Interviewer: The target is a LuxR family transcriptional regulator from Clostridiaceae, possibly just one domain of it: MIIENKKKEKLNETSSDYKIKKIIFFGLLLTNEKFNLTIRETQVLFEKYYRNSNGNEIAQKLNISQQTVKTHIKNVYSKLGVNSLKECRDLLKELLEKKD

The starting design is a minibinder of 64 residues: SRRQEFIDFLKEYLREVLPPGPRAEALERRHVERIRAGEDERRVFRDAMIEAEALAREIIAAAQ

The two are predicted to dock like this:
């Protein structure tokens, strides 16, 4: 009990700093000319990997179809040079940690 | 319009990283005005992210 509470408190402090780092990281991805992501692609990427939204939640928030969400994800994968959700997540984690 | 889409997205990001307040509002207004003035939207977005990170970390440091 006490150990779990201390772990939760530390995660909350780290969460604020990590939240800022993640938000800024995704904002800078939009500006990265190497990847050339569109606004919509960046929004879908942010929802999926920062907010952990599923395809239906992304579609509802952005007022687009689930098929359109899938198309944006495929375009993101192509532009990032990855072939799967796992590869995309691994690449983004690597880039986020390397930026520091 | 695409310009307005950039503005809306910029505001969403700034408000996600910065607490509400006069410094956050001024930062947002300056960068929105640059986009409306026809500056390169991706460059303005980049500058805004850099300034917002610095401000957010300053606010966190001041709260300690």
């Amino acid at each position: 009990m006490i150990i779990e509470n201390k772990k939760k408190e530390k995660l909350n402090e780290t969460s604020s700093d990590y939240k800022i780092k993640k938000i800024i990281f995704f904002g800078l991805l939009l500006t990265n000319e190497k990847f050339n992501l569109t606004i919509r692609e960046t929004q879908v990427l942010f929802e999926k990997y920062y907010r952990n939204s599923n395809g239906n939640e992304i579609a509802q928030k952005l007022n687009i179809s689930q098929q359109t969400v899938k198309t944006h994800i495929k375009n993101v994968y192509s532009k990032l040079g990855v072939n799967s959700l796992k590869e995309c997540r691994d690449l983004l984690k690597e880039l986020l940690e390397k930026k520091d | 319009s695409r310009r307005q889409e950039f503005i809306d997205f910029l505001k969403e990001y700034l408000r996600e990283v910065l607490p509400p307040g006069p410094r956050a509002e001024a930062l947002e207004r300056r960068h929105v005005e640059r986009i409306r003035a026809g500056e390169d939207e991706r460059r303005v977005f980049r500058d805004a992210m850099i300034e917002a990170e610095a401000l957010a970390r300053e606010i966190i440091a001041a709260a300690q």

Where do they meet?

Designer: Binder helices 1 and 3 cover a largely hydrophobic patch that includes the target's Ile20, Ile23, Ile24, Phe26, Leu30 and Ile39. Binder Arg42 hydrogen-bonds to the target's backbone, and salt bridges line the edges. All structures here are computed, and each mutation's effect is inferred from how favorable the predicted interface looks, without any measurement.

Interviewer: What happens with E16F and R42T?

Designer: The mutant ranks worse than the start and has no reliable pose. Binder Glu16 gives up its salt bridge to target Arg51, and threonine is probably too short to replace Arg42's hydrogen bonds to the backbone of target Leu30 and Leu37. Either could be responsible.

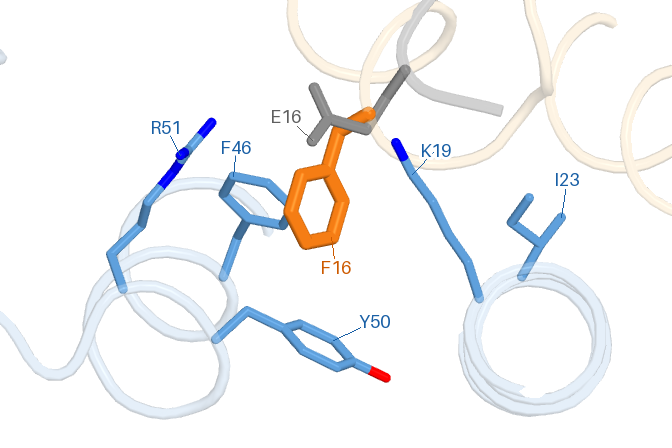
E16F near target Lys19, Ile23, Tyr50 and Arg51, with the old side chain gray, the new one orange and target residues blue. Here and below, any dashes link polar atoms that lie close in one sampled model; a bond that most other predictions lack is treated as absent in the text.

Interviewer: And Y13N with A56L?

Designer: Computed binding goes up sharply, making this the best design so far. Binder Tyr13 lies against target Ile23, Phe26, Gly27 and Phe46, whereas asparagine only grazes Lys22 and Phe26. Leu56 keeps alanine's contact with target Ile20 and adds Lys19. The binder shifts: its Phe9 reaches target Phe26, its Glu16 pairs with Lys22, and its Glu12 leaves both its salt bridges and the like-charged Glu47. Removing the bulky ring may permit a better fit, though Leu56 could contribute too.

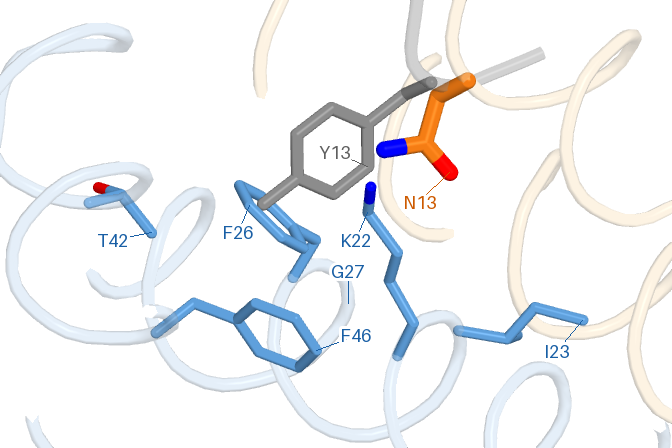
Y13N with target Lys22, Ile23, Phe26, Gly27 and Phe46.

Interviewer: Building on that, what about N13I, E16D and E25A?

Designer: This mutant ranks better and becomes the best design so far. Binder Ile13 packs against target Phe26, plausibly a better partner for that ring than polar asparagine. Asp16 keeps the salt bridge to target Lys22 with a shorter side chain, while position 25 has no lasting contact before or after. All three carry forward, with no way to divide the credit.

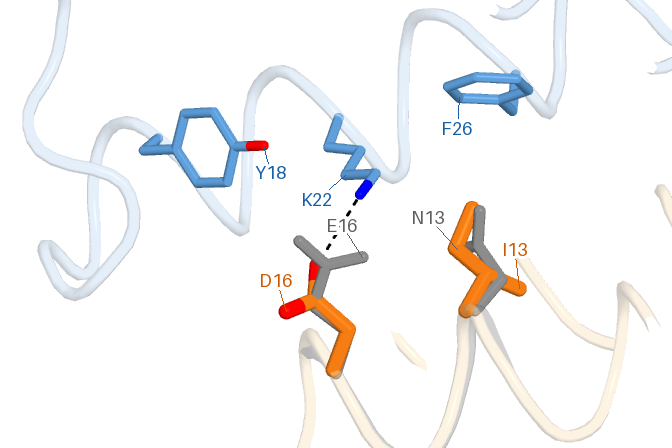
E16D and N13I with target Tyr18, Lys22 and Phe26.

Interviewer: How do E5H, E53D and R57Y compare with that design?

Designer: They rank far worse. Binder His5 gains packing on target Ile39 and Arg40, but Asp53 lacks the glutamate's salt bridge to Lys99, and Tyr57 loses the arginine's contact with Ile20. The pose shifts, taking binder Phe9 and Ile13 off target Phe26 and Asp16 away from Lys22, which may be the greater cost.

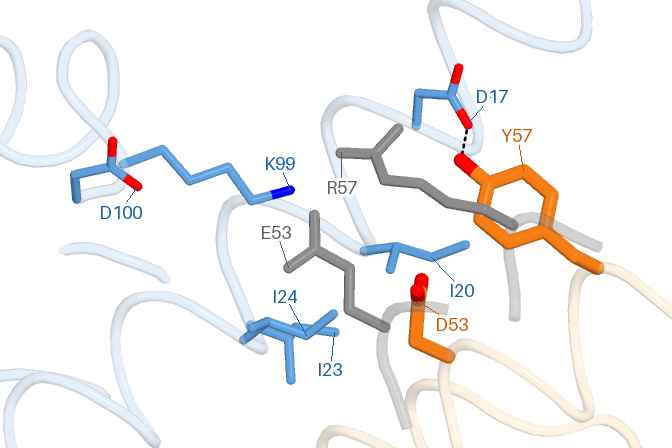
E53D and R57Y with target Ile20, Ile24 and Lys99.

Interviewer: What do F9M, V17P and D40E do?

Designer: Computed binding drops steeply, and no dependable pose emerges. In the best design so far, binder Phe9 sits among target Phe26, Leu30, Ile39 and Gln43, and Val17 touches Lys19, Lys22 and Ile23. Methionine may fill the ring's space poorly, and proline could distort helix 1. Glu40 retains a negative charge where aspartate lies near target Glu33.

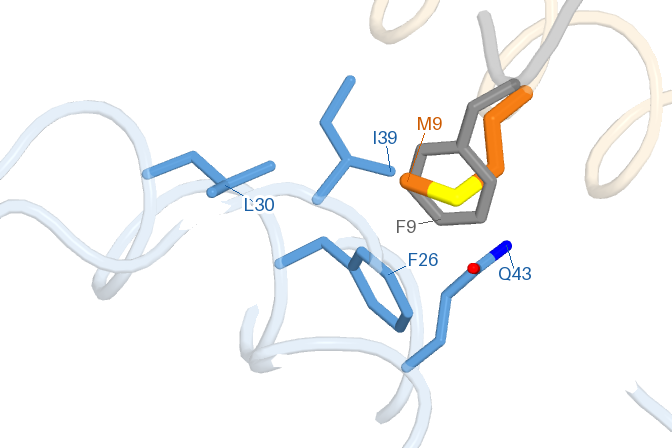
F9M with target Phe26, Leu30, Ile39 and Gln43.

Interviewer: What about D16N and L56I?

Designer: The pair ranks worse. Neutral binder Asn16 trades the salt bridge with target Lys22 for packing on Ile23 and a hydrogen bond to Arg51. Ile56 keeps target Ile20 but loses Lys19. The binder moves and its Phe9 and Ile13 leave Phe26, so the acid may help hold helix 1 in place.

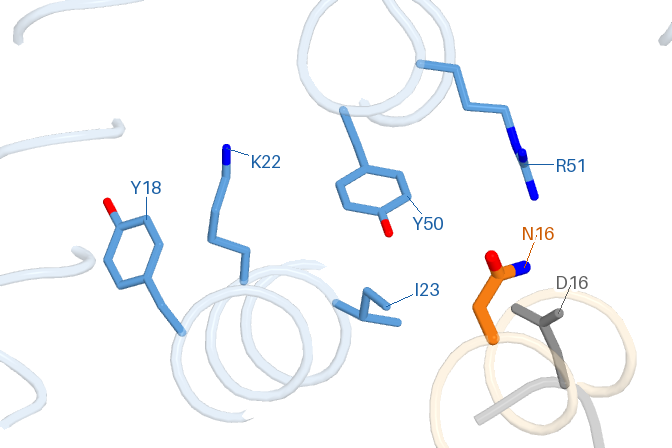
D16N with target Lys22, Ile23 and Arg51.

Interviewer: And R42E, E53D and L56F?

Designer: Computed binding goes down a long way. Binder Arg42 hydrogen-bonds to target Asn36 and the backbone of Leu30 and Leu37. Glutamate cannot donate those bonds and ends up near the similarly charged Glu33. In the shifted pose, binder Asp53 and Phe56 also lose steady contact, so helix 3 appears loosened at both ends.

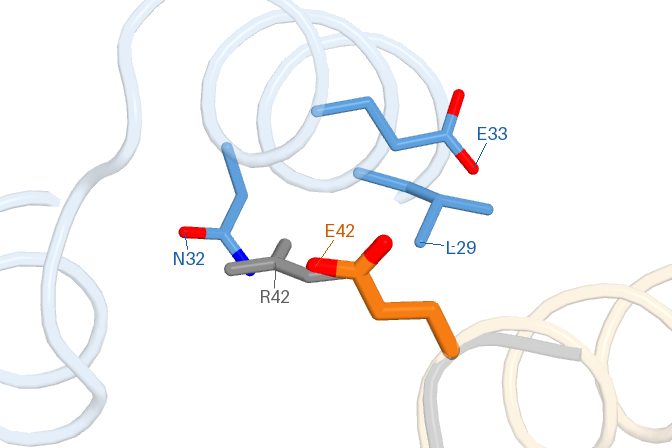
R42E near target Leu29, Asn32 and Glu33, with the old binder laid onto the new pose.

Interviewer: How does F9M fare alongside R46I and M49L?

Designer: It ranks far worse. Binder Met9 keeps only target Ile39 of the ring's partners, and binder Phe6 loses Leu30. Ile46 adds target Leu30 to its Thr31 contact, and Leu49 exchanges Gly27 for Phe26, but these changes apparently cannot make up for thinner packing along helix 1.

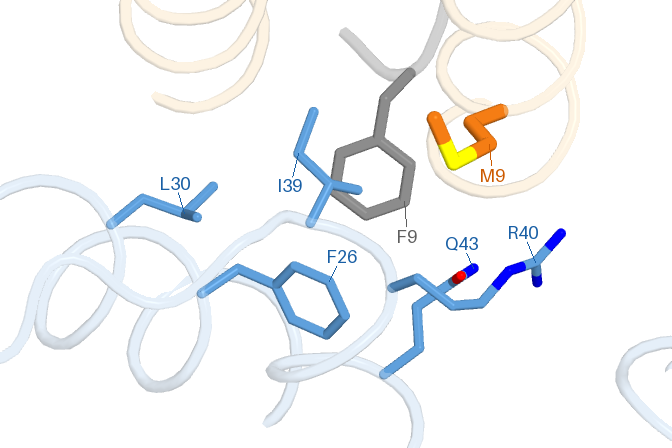
F9M with target Phe26, Leu30, Ile39, Arg40 and Gln43.

Interviewer: What comes of F9Y, E53A and L56M?

Designer: Computed binding holds about level, so the best design so far stays. Binder Tyr9 loses target Leu30 but keeps Phe26, Ile39 and Gln43, suggesting that another aromatic ring can serve. Met56 covers target Lys19 and Ile20 as leucine does. Ala53 gives up Ile24 and the Lys99 salt bridge, so that bridge looks dispensable.

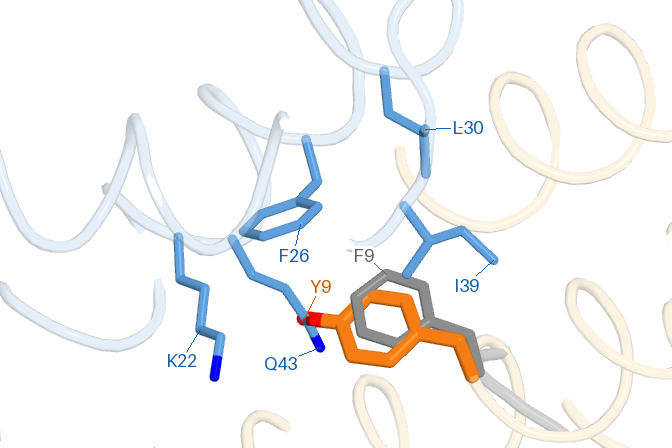
F9Y with target Phe26, Leu30, Ile39 and Gln43.

Interviewer: And F6W, E53D and R57N?

Designer: That mutant ranks much worse. Binder Trp6 keeps target Ile39 but loses Leu30. Asp53 and Asn57 turn to target Lys21, leaving Lys99 and Ile20 respectively. As the pose shifts, binder Phe9 and Ile13 come off Phe26. The new polar contacts seem a poor exchange for that packing.

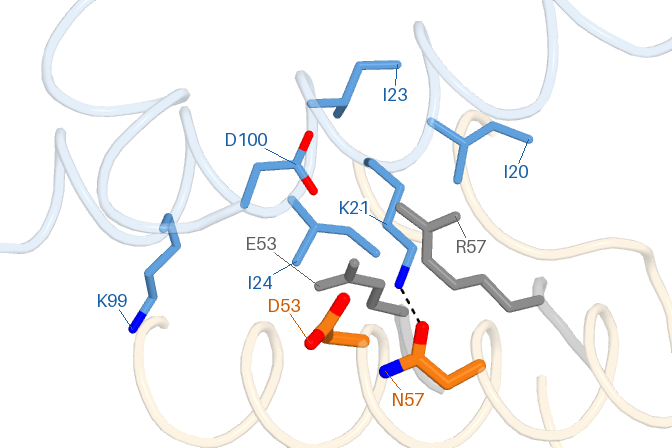
E53D and R57N with target Ile20, Lys21, Ile24 and Lys99.

Interviewer: What is the result for D16G, F45Y and R46S?

Designer: Computed binding falls heavily. Binder Gly16 has no side chain to pair with target Lys22 and may weaken the helix. Phe45 touches target Phe26, Leu30 and Thr31, but tyrosine retains only Leu30, perhaps because its hydroxyl fits badly. Ser46 just brushes Thr31, and binder helix 1 again slides off Phe26.

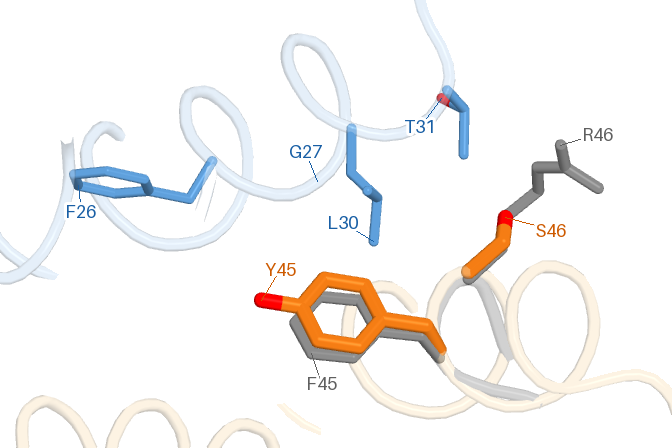
F45Y and R46S near target Phe26, Leu30 and Thr31, with the old binder laid onto the new pose.

Interviewer: How about R46L, A52S and R57Y?

Designer: They rank far worse, with no trustworthy pose. Beforehand, binder Arg46 rests on target Thr31 and Arg57 on Ile20, while Ala52 scarcely reaches Ile23. Those modest contacts don't explain so large a drop.

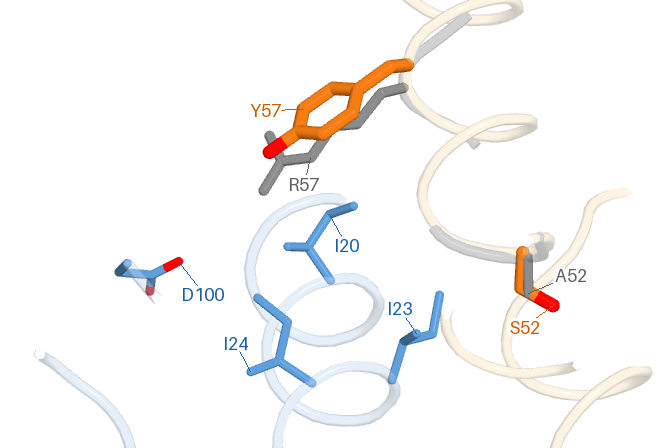
R57Y and A52S near target Ile20, Ile23 and Ile24, with the mutant laid onto the earlier design's pose.

Interviewer: What happens with F9S and F45V?

Designer: Computed binding goes down sharply. Binder Ser9 contacts only target Ile39, and Val45 hardly meets Leu30. Both original rings pack against target Phe26 and Leu30, so shrinking them together probably hollows out the core, even though binder Met49 now reaches Phe26.

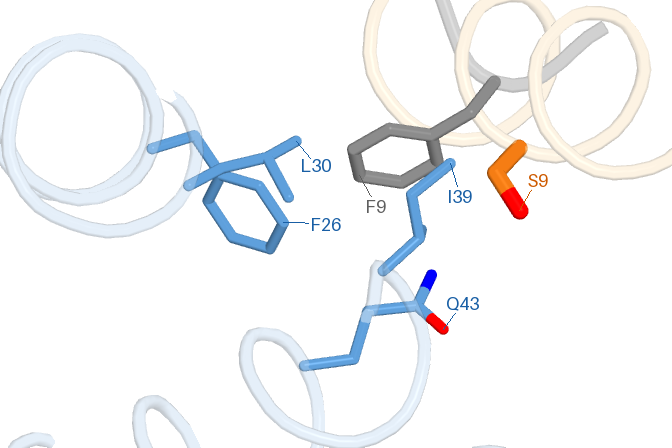
F9S with target Phe26, Leu30, Ile39 and Gln43.

Interviewer: And R46G with E53I?

Designer: The ranking is essentially unchanged, and neither is kept. Binder Gly46 loses most of the arginine's contact with target Thr31. Ile53 replaces the Lys99 salt bridge with wider packing across target Ile20, Ile23 and Ile24, a natural match for its hydrocarbon side chain. A gain may offset a loss, or both may matter little.

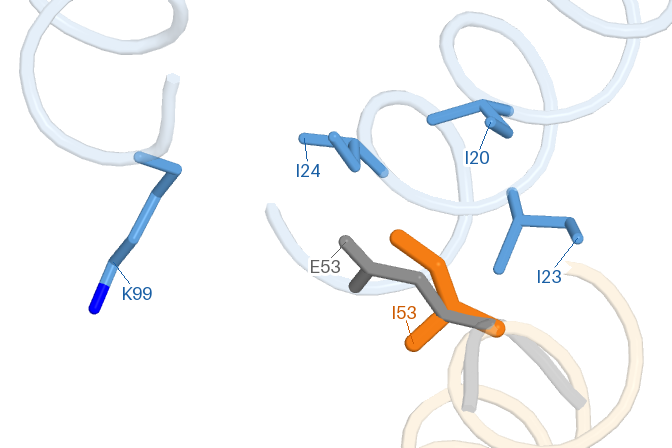
E53I with target Ile20, Ile23, Ile24 and Lys99.

Interviewer: What do F45R and R57H give?

Designer: A far worse ranking and no convincing pose. Binder Arg45 would put a charge against target Phe26 and Leu30, where burying it should be costly. His57 also replaces a side chain that touches target Ile20, so F45R is only the likelier cause.

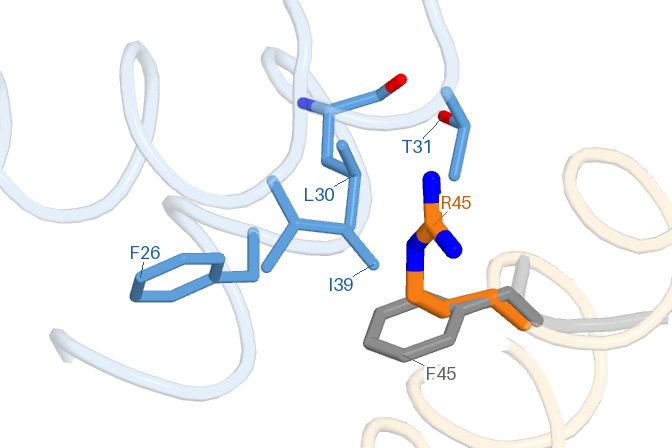
F45R near target Phe26, Leu30 and Thr31, with the mutant laid onto the earlier design's pose.

Interviewer: What about F6L, F9L and M49D?

Designer: Computed binding drops a great deal, leaving the pose uncertain. The leucines offer less surface than the binder's rings do to target Leu30 and Ile39. Asp49 would bring a charge to where methionine covers target Ile23 and Gly27. Any of these could disrupt the hydrophobic core.

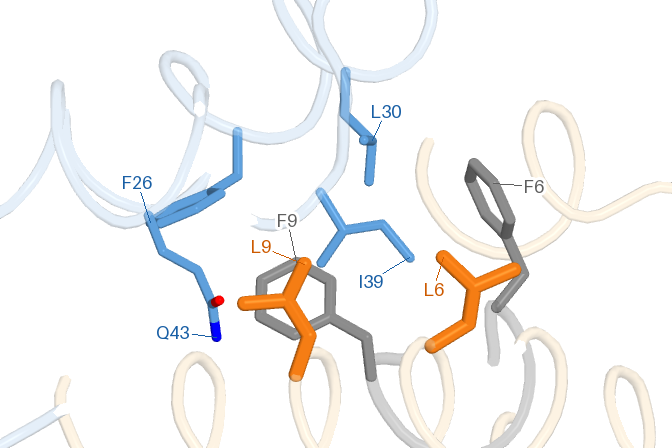
F9L and F6L with target Phe26, Leu30, Ile39 and Gln43.

Interviewer: And V17A with R46T?

Designer: This mutant ranks far worse. Binder Ala17 keeps target Ile23 but no longer reaches Lys19 or Lys22. Thr46 still touches target Thr31, though binder Arg42 loses that contact and Phe45 loses Phe26. Since position 46 accepts glycine alongside E53I, the smaller residue at 17 is the stronger suspect, but it is never changed alone.

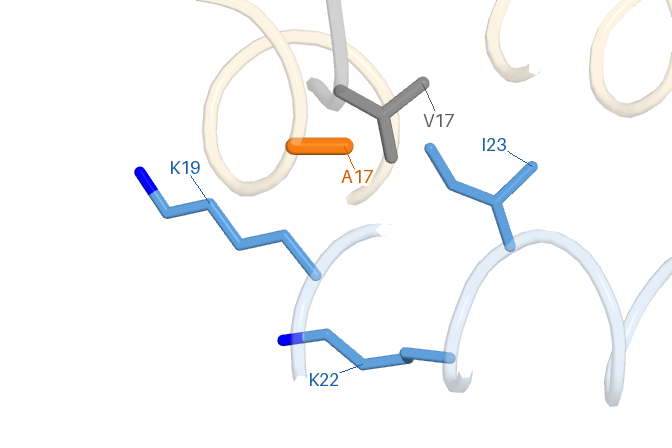
V17A with target Lys19, Lys22 and Ile23.

Interviewer: Which design comes out best overall?

Designer: The one carrying Y13I, E16D, E25A and A56L, which ranks far better than the start and has a confidently predicted interface: SRRQEFIDFLKEILRDVLPPGPRAAALERRHVERIRAGEDERRVFRDAMIEAEALLREIIAAAQ

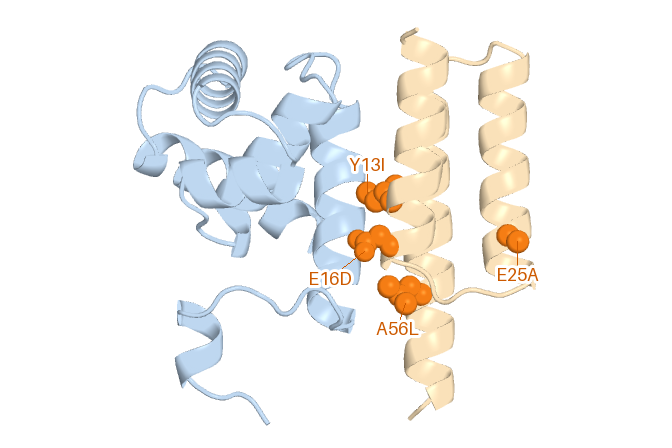
The final complex, with the target pale blue, the binder pale orange and side chains that differ from the start as orange spheres.

Interviewer: So what does this target want from a binder?

Designer: The predictions favor a hydrophobic core around the target's Phe26, Leu30 and Ile39, supplied by binder Phe6, Phe9 and Phe45, with tyrosine apparently tolerated at 9. They favor isoleucine at binder position 13 against Phe26, Val17 and Met49 over target Ile23, and leucine or methionine at 56 against Lys19 and Ile20. At the edges, they favor an acid at binder position 16 for target Lys22, and Arg42 to hydrogen-bond with the loop around Leu37.

Binder position 53 accepts alanine or isoleucine, although every mutant with aspartate there or a replacement for Arg57 ranks far worse. Because mutations always come in groups, these preferences remain inferences. The predictions argue against shrinking the core rings, placing charges in the hydrophobic patch, putting an acid near target Glu33, and shifting helix 1 away from Phe26.